# Mutating a minibinder against a PadR family regulator

The target was a PadR family transcriptional regulator from the Terrabacteria group.

Target sequence: MISSDVIRGYNDTIILFLLLEKDSYGYEISKDIRTLTNEKYIIKETTLYSAFNRLIKNNYIHSYYKEGEFGKRRTYYTITSEGRKYYQEKCQEWFVTQEVINLFIKEGYNE

Starting binder: RRLTAAQRRRIRRKFAPAVRRLRRQGQLDDLRRAVRNGDLSLPPVFPDPDDRDEFYKDLFQLLSEFYPGEEIDDEDMAEGLAVLVQ

Predicted starting complex, target first:
Amino acid sequence: MISSDVIRGYNDTIILFLLLEKDSYGYEISKDIRTLTNEKYIIKETTLYSAFNRLIKNNYIHSYYKEGEFGKRRTYYTITSEGRKYYQEKCQEWFVTQEVINLFIKEGYNE
Amino acid sequence: RRLTAAQRRRIRRKFAPAVRRLRRQGQLDDLRRAVRNGDLSLPPVFPDPDDRDEFYKDLFQLLSEFYPGEEIDDEDMAEGLAVLVQ
């Protein structure tokens, strides 16, 4: 299980990644995060909906209703061009972060 | 932080149709048990995950109006759910 402190800055990026592949909805996104991480990360629903609100406010995603069978309604999310750009910027930020942190964290140091 | 009496009344009014539907479907006791146990995933209350997502989204959105500019956490959601089952 990954620490929530460690992942906190990257929830938006993780969600945007999933939306690059397809439009999706809350339950599916939560399930996909759990599945892709082999249950190492189980995102809390409050964290997920907070991220959706933030991403919508920043115009990185839009929401829409998809009317399905028997009149059921589901809220779908779709990534915008601004969201795609932001995702790329966060990917670059992550690589720099790794480079900096790796100067100070060494496997087996002090063993 | 906790909900005011006015905010609790607004939650009850907004969700009265949903609560009536859960009662008709025999699922209101499942909601009470989930709230009592702190199970915010609500799996026995909503066998259809689409219904769960829309219910959760609506409550989250209403709570967000009460605390503008703030993130809603699990404790806020638990408090909102507790209003619906009291």

All structures and binding outcomes here came from a model, and none was measured.

## Mutant 1

Changing binder Glu54 to Ser, Tyr56 to Lys and Ile72 to Glu was predicted to impair binding, so the starting design remained the baseline. On helix 3, Glu54 had hydrogen-bonded to target Thr75 and Tyr56 had rested against target Tyr49, while loop residue Ile72 only grazed the target. Losing the aromatic ring may have mattered, but the mutant could not be placed reliably.

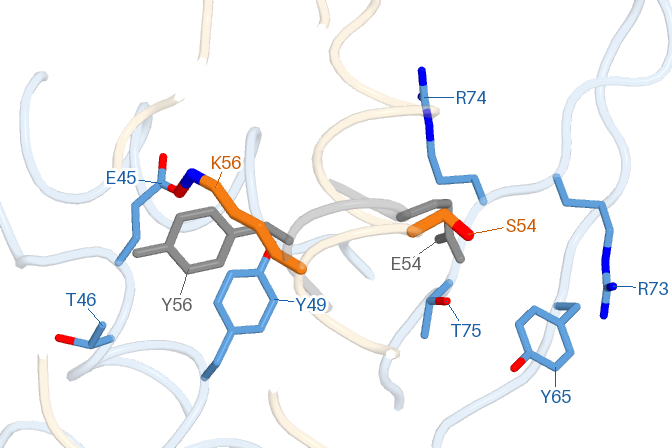
Tyr56 to Lys and Glu54 to Ser near target Tyr49 and Thr75, with old side chains gray, new ones orange and target residues blue. Only one of the repeated predictions is pictured each time, with dashes for its possible hydrogen bonds; some don't hold up in repeat predictions, and the text doesn't count them.

## Mutant 2

Ala5 to Pro, Ser41 to Phe and Lys57 to Gln scored far above the baseline and were carried forward. The binder shifted, and its loop gained a backbone hydrogen bond from Phe41 to target Glu45. On helix 3, Lys57 had leaned on target Thr75, whereas the Gln57 amide hydrogen-bonded to target Tyr77. Either bond could have helped; position 5 made no lasting contact.

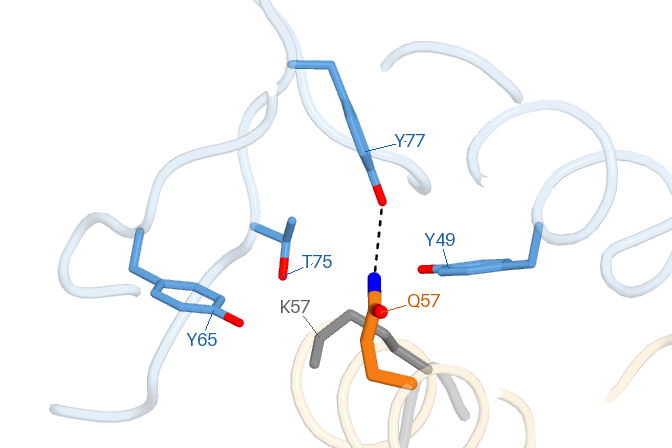
Binder Lys57 to Gln beside target Thr75 and Tyr77.

## Mutant 3

The calculation strongly disfavored Tyr56 to Val with Leu81 to Ser. Tyr56 had contacted target Tyr49 and hydrogen-bonded to target Glu45, while Leu81 on helix 4 only brushed target Thr46. No dependable complex emerged. Valine was perhaps too short, and serine may have weakened the binder's own packing.

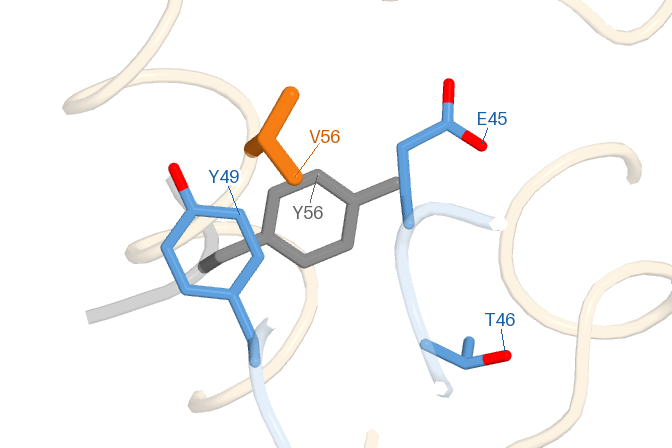
Tyr56 to Val among target Glu45, Thr46 and Tyr49.

## Mutant 4

Phe60 to Thr, Ser64 to Asn and Met77 to Tyr were predicted to improve binding and entered the baseline. On helix 3, Thr60 preserved the contact with target Asn53. Asn64 hydrogen-bonded to target Asn53 and Lys57, plausibly because it reached farther than the unengaged serine. On helix 4, Tyr77 kept methionine's contact with target Thr46 and added target Ser50.

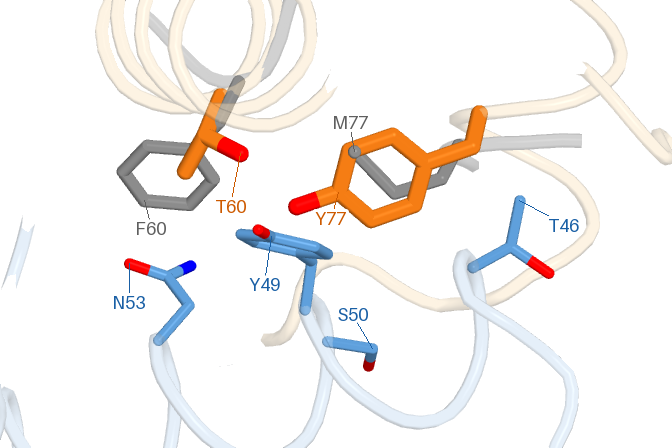
Met77 to Tyr and Phe60 to Thr facing target Thr46, Ser50 and Asn53.

## Mutant 5

With Arg52 to Leu and Tyr56 to Phe, the design was expected to be a stronger binder and became the baseline. Both helix 3 positions still lay against target Glu45, although the arginine's salt bridge was gone, and Phe56 retained target Thr46 and Tyr49. The binder's loop gained backbone hydrogen bonds from Gly38 to target Lys44 and from Leu40 to target Glu45. Nonpolar packing here may have let the loop settle closer.

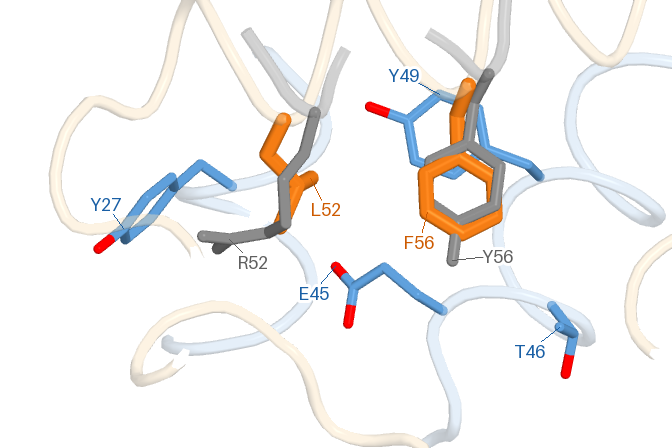
Tyr56 to Phe and Arg52 to Leu around target Glu45 and Tyr49.

## Mutant 6

Binder Leu42 to Gly and Tyr77 to Lys were predicted to be very damaging. Loop residue Leu42 had lain against target Glu45, and the tyrosine had covered target Thr46, Tyr49 and Ser50. The mutant's placement was uncertain, but glycine and a flexible, charged lysine probably replaced those surfaces poorly.

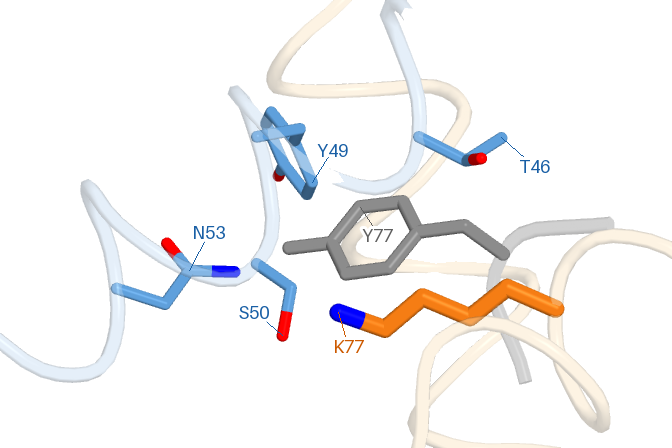
Binder Tyr77 to Lys near target Thr46, Tyr49 and Ser50.

## Mutant 7

Pro47 to Trp with Phe56 to Trp scored far below the baseline. Loop position 47 lost its faint contact with target Tyr27. Trp56 kept phenylalanine's partners, yet binder Leu40 lost its hold on target Lys44 and Glu45. Either the larger ring or the missing proline could have disturbed the loop.

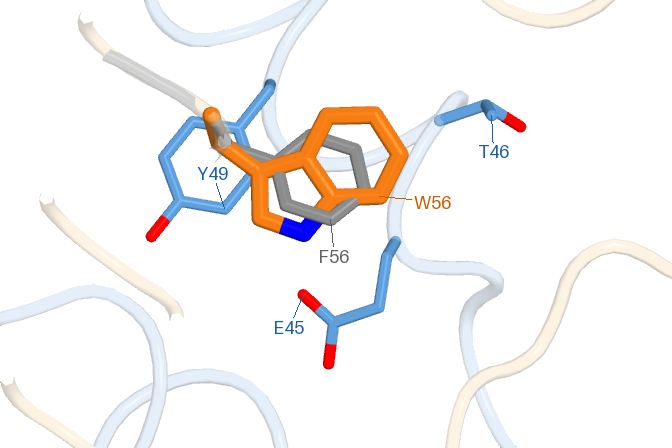
Phe56 to Trp among target Glu45, Thr46 and Tyr49.

## Mutant 8

Phe56 to Leu and Gln57 to Met gave what was expected to be a much weaker binder. Leu56 reached target Tyr49 but no longer Glu45 or Thr46. Met57 also lay on target Tyr49, without glutamine's hydrogen bond to target Tyr77. A new salt bridge from binder Asp58 to target Arg73 apparently did not compensate.

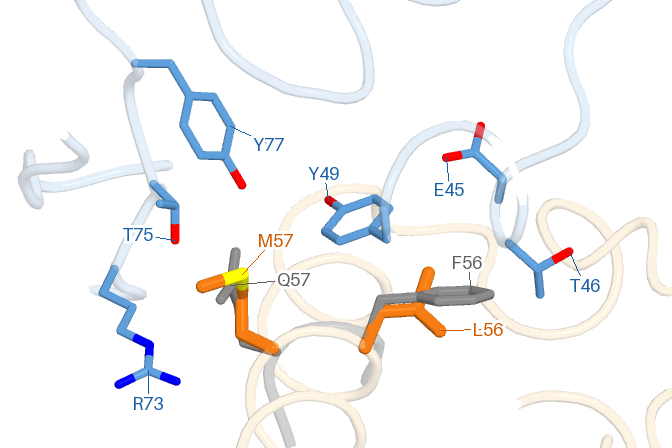
Gln57 to Met and Phe56 to Leu beside target Tyr49, Thr75 and Tyr77.

## Mutant 9

Phe41 to Trp, Phe56 to Arg and Asn64 to Gln were heavily disfavored by the calculation. Phe41 had touched target Ser30, Arg34 and Ile42, and Asn64 had bonded to target Asn53 and Lys57. Putting a charge into the packed site of Phe56 was a plausible cause, though there was no reliable structure to check.

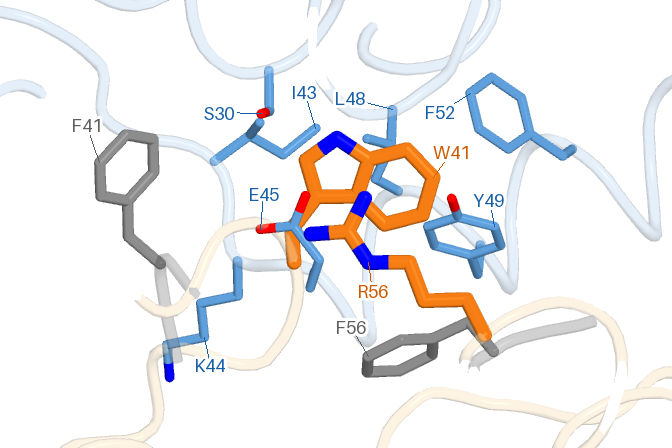
Phe41 to Trp and Phe56 to Arg, overlaid on the earlier pose, near target Ser30, Glu45 and Tyr49.

## Mutant 10

Ile72 to Val and Glu79 to Asp were predicted to be advantageous and were kept. Loop position 72 gave up a backbone hydrogen bond to target Ser50, leaving only glancing contacts, and position 79 on helix 4 remained unengaged. Binder Pro43 gained contact with target Glu45, but the contacts did not clearly explain the improvement.

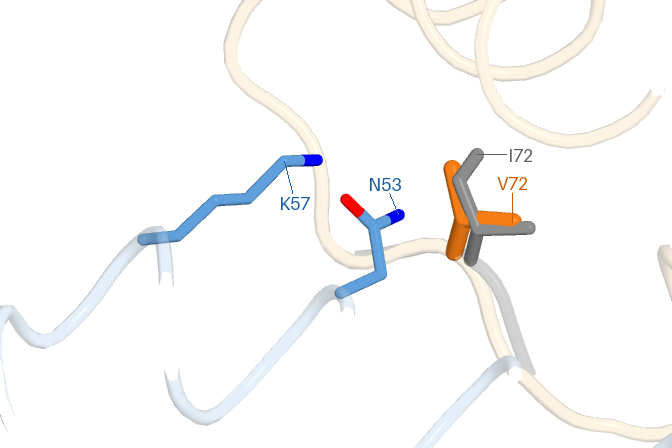
Ile72 to Val near target Asn53 and Lys57.

## Mutant 11

Asp53 to Leu with Asp73 to Tyr was predicted to impair binding severely. Asp53 on helix 3 had hydrogen-bonded to target Tyr49 and Thr75, including the latter's backbone, whereas loop residue Asp73 only skimmed target Ser50. No trustworthy arrangement was found, possibly because leucine's side chain could not make those bonds.

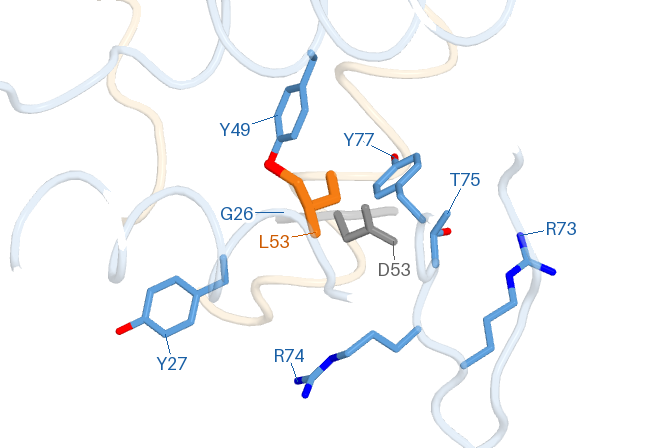
Asp53 to Leu among target Tyr27, Tyr49 and Thr75.

## Mutant 12

Binder Asp73 to Leu and Tyr77 to Phe scored far below the baseline. Position 73 stayed peripheral. Phe77 kept only target Thr46, losing the packing on target Tyr49 and Ser50 and the hydrogen bond to the Tyr49 backbone. The binder shifted and shed loop contacts with target Lys44 and Glu45, suggesting that the hydroxyl had helped to orient it.

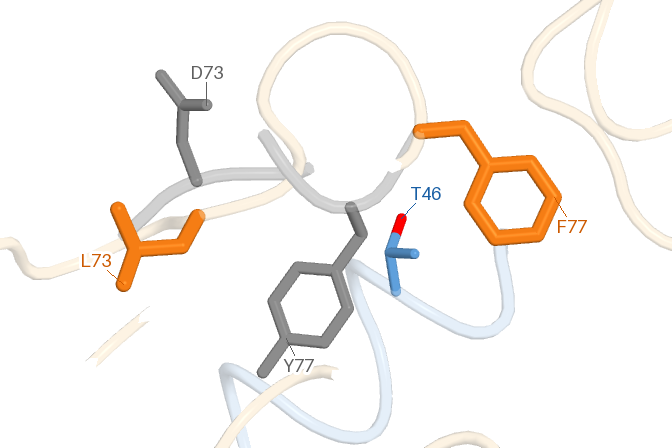
Binder Tyr77 to Phe and Asp73 to Leu near target Thr46, with the old binder overlaid on the new pose.

## Mutant 13

The calculation sharply disfavored Pro17 to Gly with Asn64 to Ser. Ser64 scarcely reached target Asn53 and seemed too short for asparagine's bonds to target Asn53 and Lys57. Position 17 lay outside the interface, although glycine might have loosened helix 1.

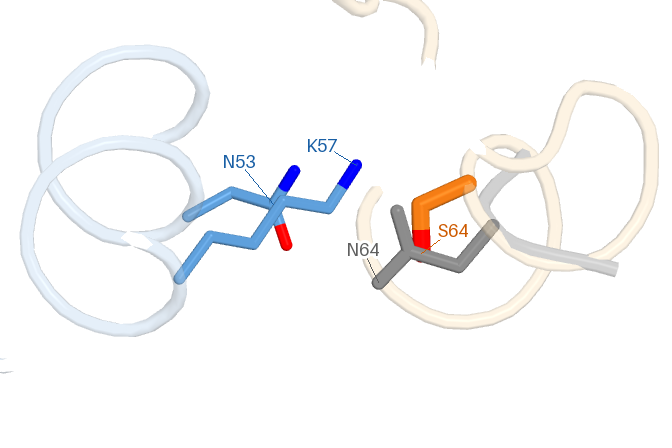
Asn64 to Ser facing target Asn53 and Lys57.

## Mutant 14

Leu40 to Tyr and Asp48 to Glu were predicted to be tolerated, scoring about level with the baseline, which stayed unchanged. Tyr40 preserved the packing on target Lys44 and Thr46 and the backbone bond with target Glu45. Loop position 48 lost its salt bridge to target Lys72 and approached the like-charged target Glu69, with no evident net cost.

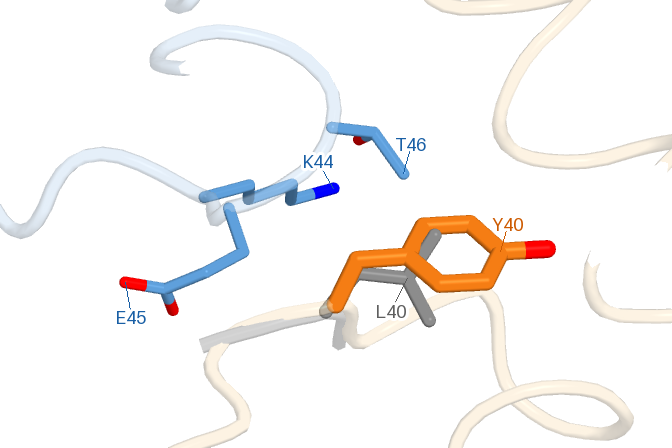
Leu40 to Tyr alongside target Lys44, Glu45 and Thr46.

## Mutant 15

Leu42 to Lys, Asp51 to Trp and Asp53 to Trp were expected to make a far weaker binder. Leu42 had contacted target Glu45, Asp51 had paired with target Lys72, and Asp53 had bonded to target Tyr49 and Thr75. The complex could not be modelled with confidence, and bulky rings probably suited these polar helix 3 sites poorly.

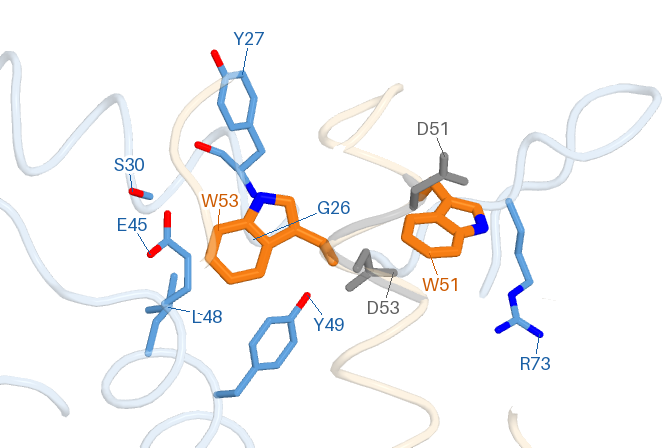
Asp53 to Trp and Asp51 to Trp near target Tyr27, Tyr49 and Arg73.

## Mutant 16

Leu40 to Tyr with Asp73 to Gln scored about the same as the baseline and was not adopted. Tyr40 again reproduced leucine's contacts, consistent with a backbone pairing that either side chain could support. Gln73, like the aspartate, hardly met target Ser50.

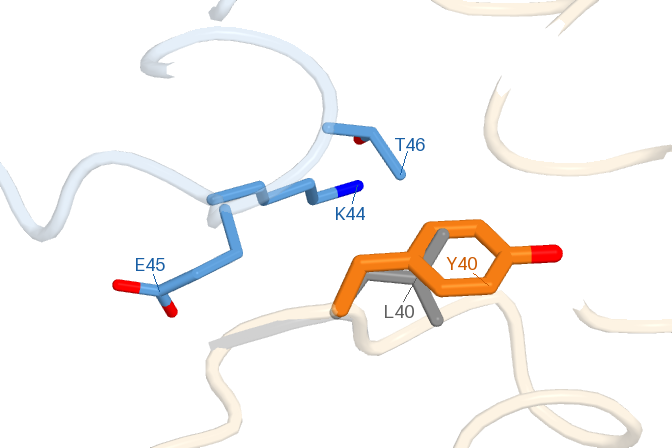
Leu40 to Tyr with target Lys44, Glu45 and Thr46.

## Mutant 17

Phe41 to Trp, Pro43 to Gln and Thr60 to Asn were predicted to be highly damaging. Trp41 retained target Arg34 and Ile42, and Gln43 added hydrogen bonds to target Ser30 and Glu45, while Asn60 largely withdrew from target Asn53. These contacts did not explain so large a drop; losing proline's rigidity may have contributed.

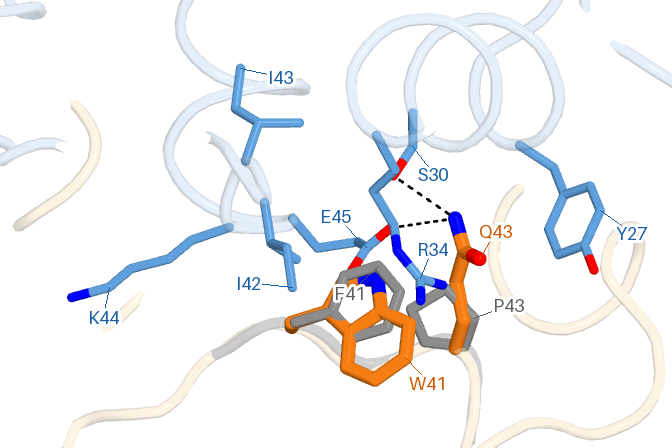
Phe41 to Trp and Pro43 to Gln near target Ser30, Arg34 and Glu45.

## What the target wants from a binder

The best design was mutant 10, which scored far above the start and had a confidently predicted interface.

Final binder: RRLTPAQRRRIRRKFAPAVRRLRRQGQLDDLRRAVRNGDLFLPPVFPDPDDLDEFFQDLTQLLNEFYPGEEVDDEDYADGLAVLVQ

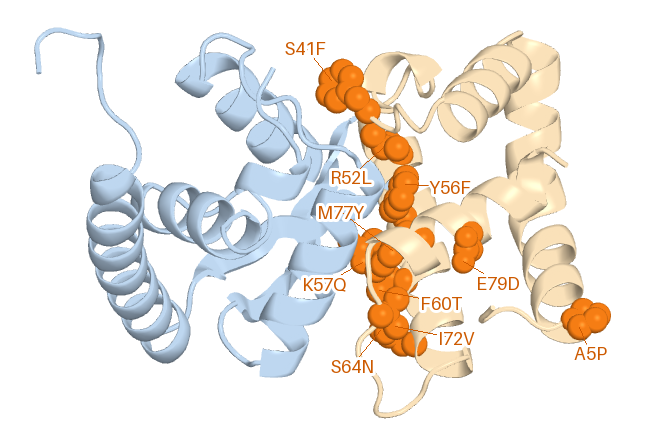
The final complex, with the target pale blue, the binder pale orange and side chains that differ from the start as orange spheres.

The predictions favored a binder centered on target Glu45, Thr46 and Tyr49, with Phe at binder position 56, Leu at 52 and a hydrogen-bonding Tyr at 77. Around these, they favored polar side chains of suitable reach: Asp53 for target Tyr49 and Thr75, Gln57 for target Tyr77, and Asn64 for target Asn53 and Lys57. The binder's loop paired its backbone with target Lys44 and Glu45, and packed through Leu or Tyr at 40, Phe41, Leu42 and Pro43. Binder aspartates at 48, 50 and 51 faced the basic patch of target Lys72 and Arg74.

The predictions disfavored designs with charged, aliphatic or oversized residues at 56, nonpolar ones at 53, Lys or Phe at 77, or Ser or Gln at 64. Replacing Phe41, Leu42 or Pro43 also accompanied large predicted losses. Because every mutant combined several mutations, these preferences for individual positions remain inferences.